# Nanobody variants against Probable Fe(2+)-trafficking protein

The target is Probable Fe(2+)-trafficking protein: MARTVQCIKLGKEAEGLDFPPYPGELGKRIFENVSKEAWAGWLKHQTMLVNENRLNLADARARQYLARQMEQHFFGGGADAAAGYVPPSA

The starting nanobody, numbered sequentially along its chain: EVQLVESGGGLVQPGGSLRLSCAASGFILLLHIMSWVRQAPGKGLEWIGRIYQYGGTDYNPSLQSLVTISRDNSKNTLYLQMNSLRAEDTATYYCARNDPTSRSGYDYWGQGTTVTVSS

Backbone model:
């Protein structure tokens, strides 16, 4: 039987992930609130962010930026003002 | 196409160390969750650990002090460092790409590399 969650991104009940896709409290929150469909949408957006901002994933600040963007993508407003990393402008 | 190719296995003495490699092609390794999994002869799969797309790691608690997962961006390659090896670490070692949307938890597997720990 597939596990379901009330998906915060889709606004409806949908099939949930099979395991937390990220460590810590953010990963737990995603596991509890984000569907498989919504996660797939984030992976596409993640690739776009990396390419458009030319992020170096070995750089801890770029990884922190992506983690904040993931939280904002699913949960909104609470992460969008975090300081620390400004993506380069094209 | 996605391919994962493990290497670095072989015979090693008890107490020794070994680093396994997993060369990835067809995708950017750093943007995916990756795991190392092993299977001892006659036994089921045992998860060793994983590395997340932004660099965090989780390990099987029983193995945490003995293993380290890392990767090299320039080579698109995943590594498993193993230390203080024992006979029970004899197994075929696989790298696999995690997919949290798959019921099995994985979408691609390597063919494996065999480690034998013996005098």
């Amino acid at each position: 039987m597939a596990r379901t969650v009330q998906c915060i991104k889709l606004g409806k009940e949908a099939e949930g992930l099979d395991f937390p896709p990220y460590p810590g409290e953010l990963g737990k929150r995603i596991f509890e609130n984000v569907s498989k469909e919504a996660w797939a949408g984030w992976l596409k957006h993640q690739t776009m962010l990396v390419n458009e901002n030319r992020l170096n994933l070995a750089d801890a600040r770029a990884r922190q930026y992506l983690a904040r963007q993931m939280e904002q993508h699913f949960f909104g407003g609470g992460a969008d003002a975090a300081a620390g990393y400004v993506p380069p402008s094209a | 196409e996605v391919q994962l190719v493990e290497s670095g296995g072989g015979l090693v003495q008890p107490g020794g160390s070994l680093r396994l490699s997993c060369a990835a092609s067809g995708f950017i390794l750093l943007l995916h969750i990756m795991s190392w999994v092993r299977q001892a002869p006659g036994k089921g799969l045992e998860w060793i650990g994983r590395i997340y797309q932004y660099g965090g790691t989780d390990y099987n608690p029983s193995l945490q002090s003995l293993v380290t997962i890392s990767r090299d961006n320039s080579k698109n390659t995943l590594y498993l460092q193993m230390n203080s090896l024992r006979a029970e670490d004899t197994a075929t070692y696989y790298c696999a790409r995690n997919d949290p949307t798959s019921r099995s938890g994985y979408d691609y597997w390597g063919q494996g590399t065999t480690v034998t720990v013996s005098s």

All structures and binding effects here come from computation, not from measurement.

## The binder's CDR3 loop

Does T101->D give the binder better predicted affinity than the starting design has? No, far poorer. T101 rests against target K36 and shares a backbone hydrogen bond with it. Aspartate might seem a natural partner for lysine, but this mutant has no reliable modelled pose. Threonine's fit may matter more than an opposite charge. The start remains the working design, on which each mutant is built until one does better.

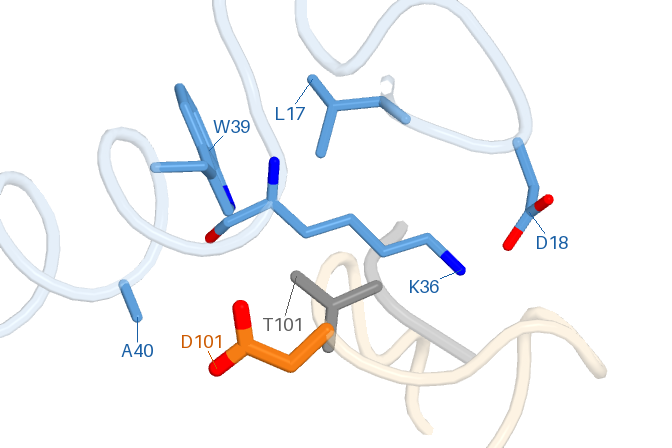
T101->D overlaid on the earlier pose near target D18, K36 and W39, with the old side chain gray, the new one orange and target residues blue. Dashes in these pictures mark polar contacts in a single prediction; the description keeps to bonds found in a majority of the models.

Is the binder predicted to bind better with S102->D/R103->Y? No, much worse. S102 only grazes target D18, while R103 makes a backbone hydrogen bond to D18 and a salt bridge with target E15. The mutant's placement is uncertain, but removing a positive charge and adding a negative one plausibly suits this acidic patch poorly.

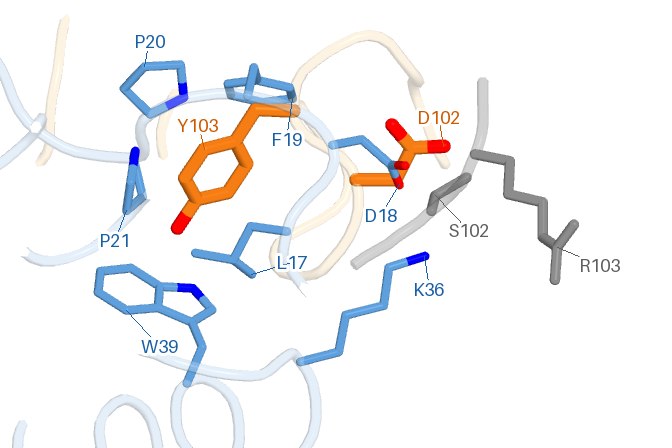
S102->D/R103->Y overlaid on the earlier pose near target L17, D18 and F19.

## Around the target's proline-rich loop

Does Y52->N/Y54->R weaken or strengthen predicted binding? It weakens it greatly. In CDR2, Y52 lies against target P21, Y22 and P23. Y54 sits among target Y22, Q46, R63, L66, A67 and M70, with hydrogen bonds to W42 and Q46. No dependable pose emerges, perhaps because polar replacements cover these largely nonpolar surfaces less well than rings do.

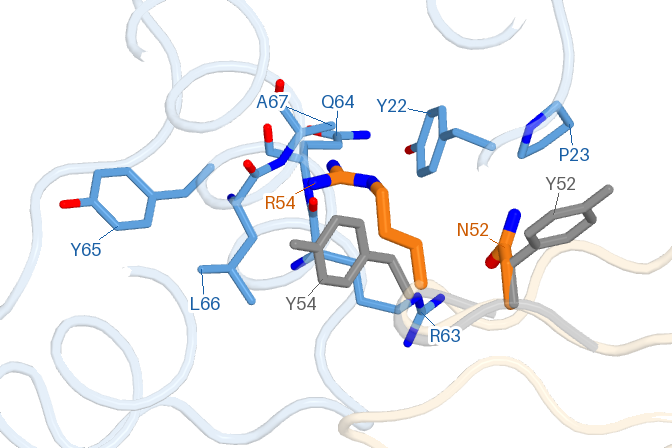
Y52->N/Y54->R overlaid on the earlier pose near target Y22, P23, R63 and L66.

Does I33->L improve on the working design's computed affinity? No, the two are about equal, so I33 stays. Either side chain at this CDR1 position meets target P21, suggesting some tolerance for hydrophobic residues of similar size. Binder Q53 gains packing with target W39 and a hydrogen bond to Q46, without a clear net benefit.

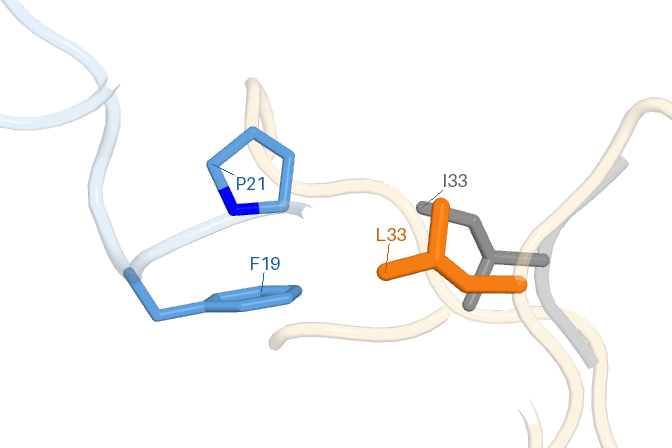
I33->L beside target F19 and P21.

Is binding expected to be better with Q53->N/R103->N? No, worse. Q53 in CDR2 only brushes target P21, W39, L43 and Q46, whereas R103 pairs with target E15. Asparagine cannot supply that salt bridge, but with both changes made together and no trustworthy pose, the cause stays open.

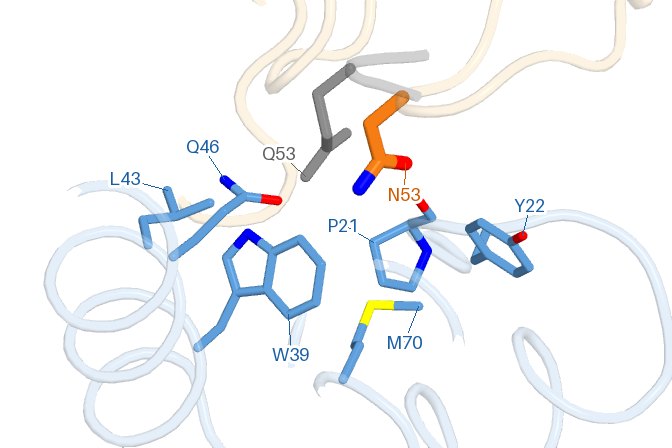
Q53->N near target P21, W39, L43 and Q46.

Does T101->Y/G105->S strengthen or weaken modelled binding? It weakens it sharply. In CDR3, T101 contacts target K36, and G105 lies at the edge of target F19. The mutant cannot be placed with confidence. Tyrosine may fit poorly where threonine sits, or losing glycine's flexibility may distort the loop.

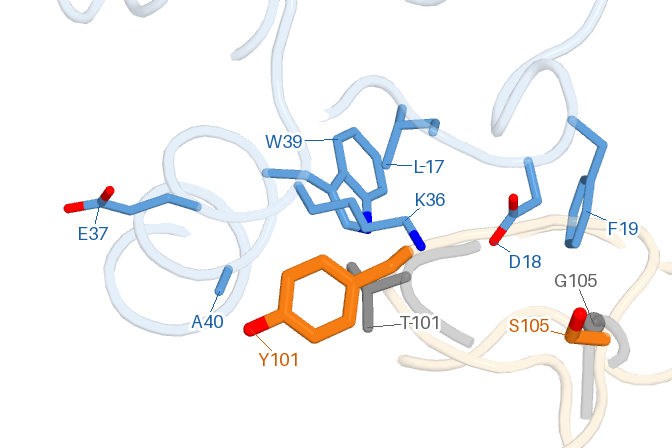
T101->Y/G105->S overlaid on the earlier pose near target F19, K36 and W39.

## The helical face near target Q46

Does L31->S give higher predicted affinity than the working design has? No, far lower. L31 in CDR1 nestles against target Q46, V50 and L57 and makes a backbone hydrogen bond to Q46. The new contacts are uncertain, but serine is probably too small and polar to cover this patch.

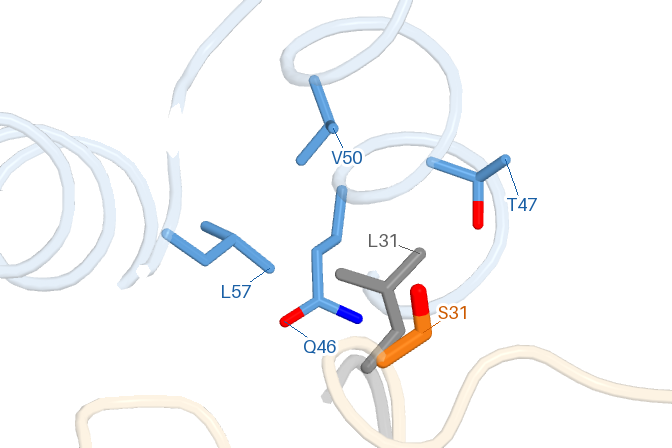
L31->S overlaid on the earlier pose near target Q46, V50 and L57.

Is the binder computed to bind better with Y54->F/R103->G? No, worse. Phenylalanine keeps the ring but lacks the hydroxyl that can bond to target W42 and Q46. Glycine gives up the charge that pairs with target E15. Either loss could matter, and there is no reliable pose to help separate them.

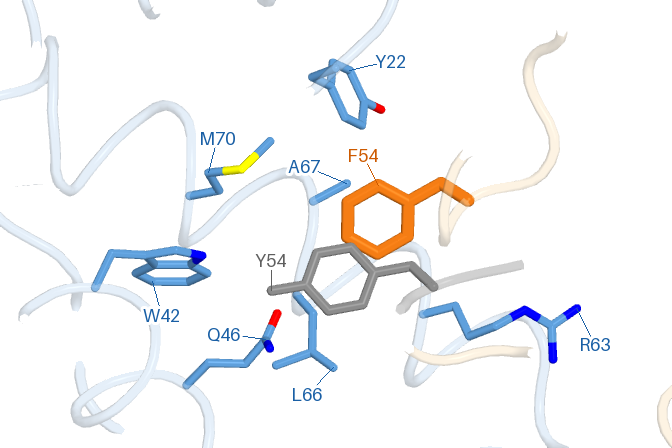
Y54->F among target Y22, W42, Q46, L66 and M70.

## Contacts near target Y22 and L57

Does Y52->W/S102->R weaken or strengthen predicted binding? It strengthens it, and this mutant becomes the working design. W52 lies against target Y22 and P23, while R102, like the serine before it, only skims target D18. Binder Q53 gains packing with target Y22 and a hydrogen bond to the P21 backbone, and binder I28 reaches target L57. Meanwhile, binder L31 and Y54 lose their hydrogen bonds to target Q46, and Y54 also loses its bond to W42. The broader ring may seat CDR2 better, though arginine's charge near D18 could also help.

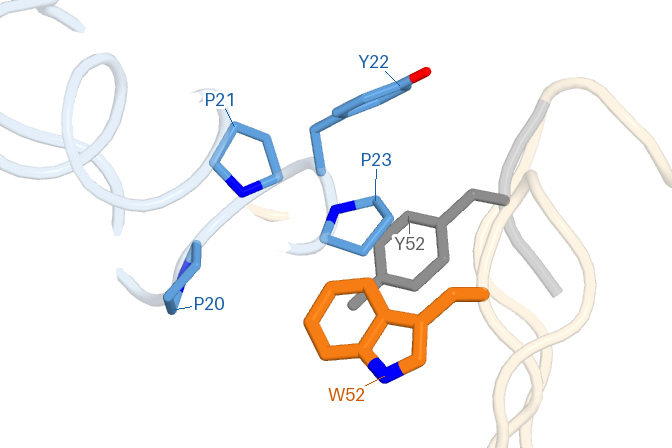
Y52->W beside target P20, P21, Y22 and P23.

Does I33->V/W52->V raise predicted affinity above the new working design's? No, it falls steeply. Together, I33 and W52 cover target P21, Y22 and P23. The mutant has no convincing pose, and the shorter valines may leave that loop poorly covered.

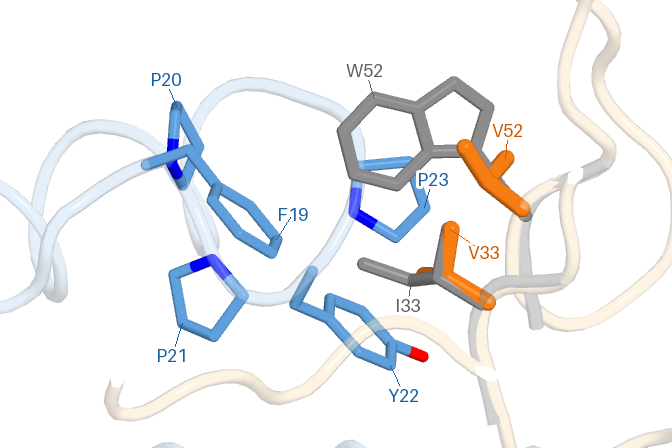
I33->V/W52->V overlaid on the earlier pose near target P21, Y22 and P23.

Is modelled binding better with L30->Q/R103->F? No, worse. L30 in CDR1 leans on target L57 and R63. Glutamine keeps the L57 contact and adds a hydrogen bond to its backbone, but loses R63. R103 only grazes target M1 and D18 in this working design, and F103 makes a backbone hydrogen bond to D18. The added bonds apparently do not repay the lost packing or charge.

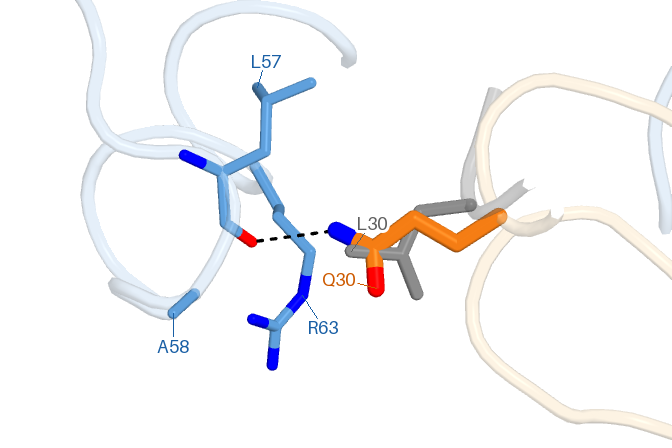
L30->Q near target L57, A58 and R63.

Is L31->W/R102->Q expected to strengthen or weaken binding? To weaken it greatly. L31 here contacts target L57, and tryptophan extends that to T47 and V50. Position 102 stays peripheral. Binder I28 and Q53 lose their packing with target L57 and Y22, while binder W52 and Y54 gain contacts with target P21 and R63. These exchanges do not readily explain so large a drop.

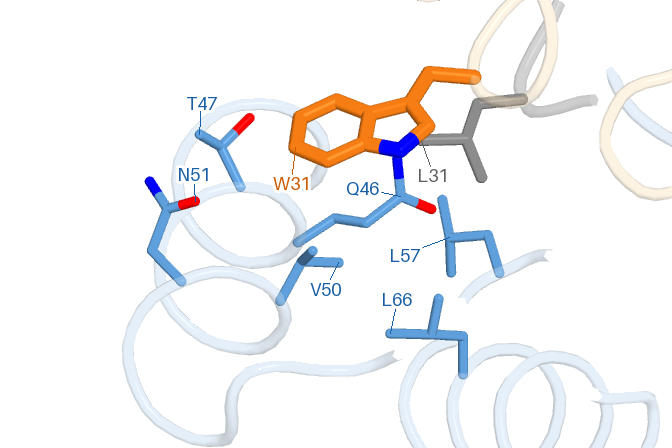
L31->W among target Q46, T47, V50 and L57.

## Contacts near target W39 and F19

Does Q53->M give better predicted affinity than the working design has? Yes, better, and M53 is carried forward. Methionine gives up glutamine's hydrogen bond to the target P21 backbone, keeps the contact with Y22 and adds W39. A flexible, nonpolar side chain probably suits these aromatic neighbours. Elsewhere, binder W52 regains target P21, Y54 recovers its hydrogen bond to target Q46, and L31 trades target L57 for Q46.

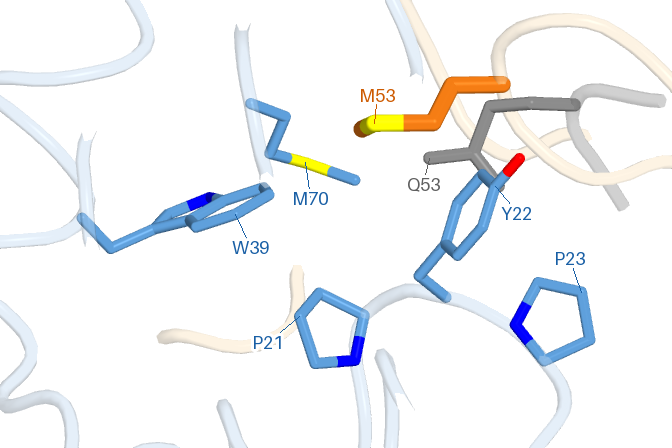
Q53->M near target P21, Y22 and W39.

Is the binder predicted to bind better with H32->R/G105->K? Yes, better, and both changes join the working design. H32 in CDR1 has no steady target contact, and arginine just brushes target L43. K105 packs against target F19, which glycine hardly reaches, and binder L31 regains its backbone hydrogen bond to target Q46. Lysine's long hydrocarbon stem may be useful against the ring, although neither change is tested alone.

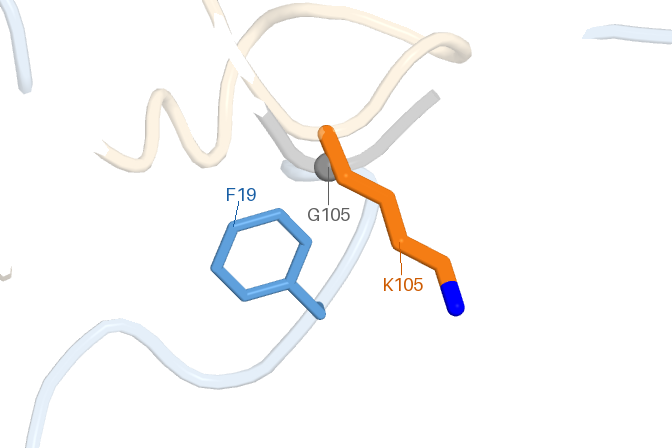
G105->K beside target F19.

Does I28->F/R103->Y weaken or strengthen computed binding? It weakens it severely. In CDR1, F28 keeps isoleucine's contact with target L57 and adds V50. Y103 settles against target F19 but loses arginine's backbone hydrogen bond to D18. Binder I33 shifts from target P21 to F19. Binder P100 loses its packing with target L17 and its backbone bond with D18, gaining L43 and a hydrogen bond to W39. CDR3 seems to slip from its anchorage, which may outweigh the new contacts.

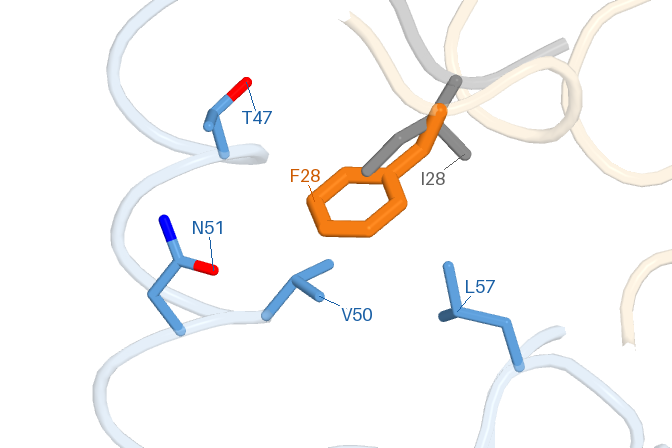
I28->F near target T47, V50 and L57.

## The binder's CDR2 loop

Does W52->I/R103->Y improve on the working design's predicted affinity? No, it is far poorer. W52 spans target P21, Y22 and P23, and R103 has a backbone hydrogen bond to target D18. No firm pose is found. Losing the broad ring may hurt, but R103->Y appears in other poor mutants too and could share the blame.

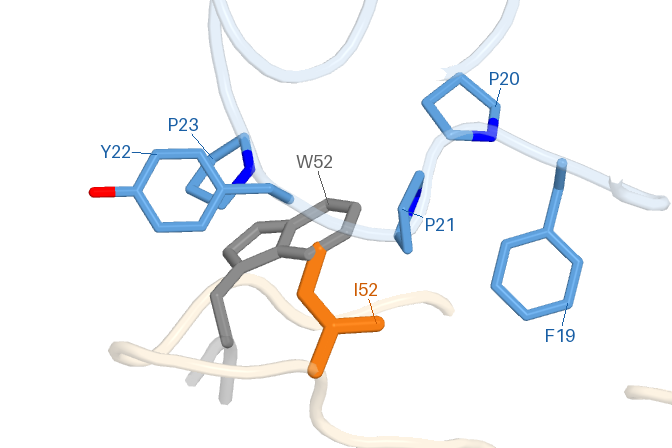
W52->I beside target P21, Y22 and P23.

Is binding modelled to be better with W52->S/Y54->V? No, much worse. Alongside W52 on the proline-rich loop, Y54 fills the space by target Y22, L66, A67 and M70 and bonds to W42 and Q46. The mutant's pose is unresolved, but such small replacements would likely leave gaps at both sites.

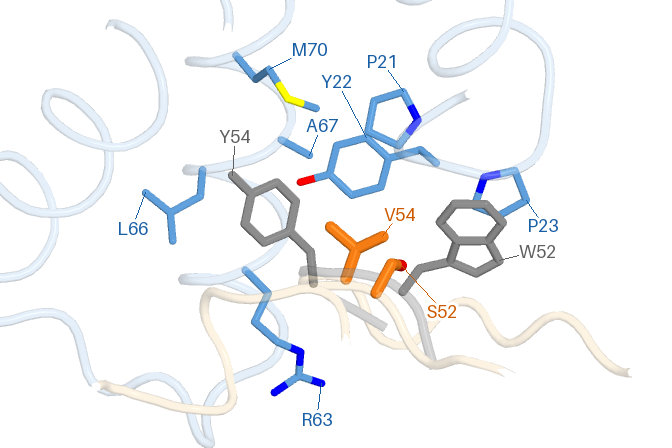
W52->S/Y54->V near target P21, Y22, L66 and M70.

Does W52->I/Y54->W strengthen or weaken predicted binding? It weakens it greatly, so the working design stands. Isoleucine offers the target's P21 to P23 stretch less surface than W52 does. Tryptophan at 54 is aromatic, but bulkier than tyrosine and without its hydroxyl for target W42 and Q46. With no secure pose, a poor fit at either site remains an inference.

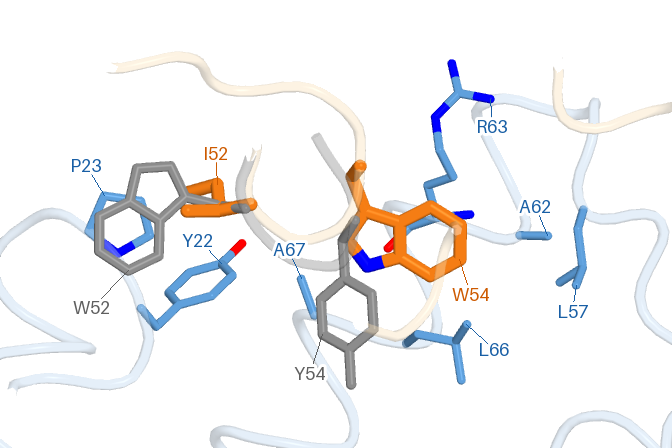
W52->I/Y54->W overlaid on the earlier pose near target Y22, P23, R63 and L66.

## The whole interface

The best design of the series carries H32->R/Y52->W/Q53->M/S102->R/G105->K. It is predicted to bind far better than the start, and its interface is modelled with confidence.

Its sequence: EVQLVESGGGLVQPGGSLRLSCAASGFILLLRIMSWVRQAPGKGLEWIGRIWMYGGTDYNPSLQSLVTISRDNSKNTLYLQMNSLRAEDTATYYCARNDPTRRSKYDYWGQGTTVTVSS

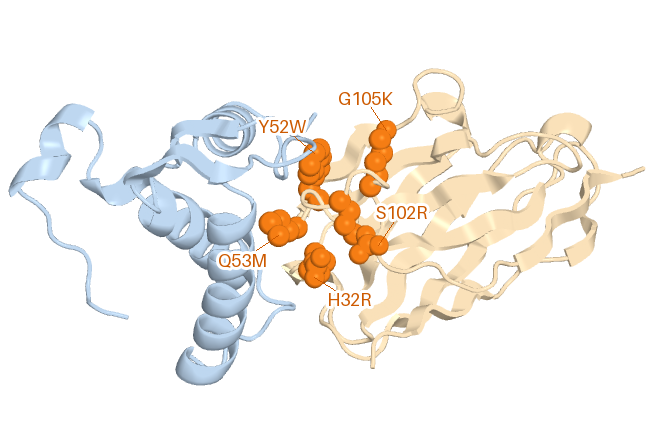
The final complex, with the target pale blue, the binder pale orange and side chains that differ from the start as orange spheres.

The predictions favor a binder that covers the target's proline-rich loop and neighbouring helices with well-fitted, largely nonpolar side chains. In CDR2, that means tryptophan at 52 over target P21 to P23 and methionine at 53 against target Y22 and W39. Tyrosine at 54 combines hydrophobic packing with hydrogen bonds to target W42 and Q46.

In CDR1, they favor medium-sized aliphatic residues: I28 and L30 on target L57, L31 on target Q46 and V50, and isoleucine or leucine at 33 on target P21. Framework N73 adds a hydrogen bond to the target L57 backbone.

In CDR3, the favored arrangement has P100 among target L17, F19, P21 and W39, T101 at target K36, and K105 on target F19. Binder P100, R102 and R103 hold target D18 through backbone hydrogen bonds. Positive side chains at 32, 102 and 105 accompany predicted gains, though their individual contributions are unresolved.

The predictions argue against serine at 31 and aspartate at 101. Less directly, since the evidence comes from paired changes, they discourage shrinking 52, replacing Y54 or R103, making 30 polar, or putting large aromatics at 28, 31 or 101. An added contact or hydrogen bond does not by itself bring better predicted binding.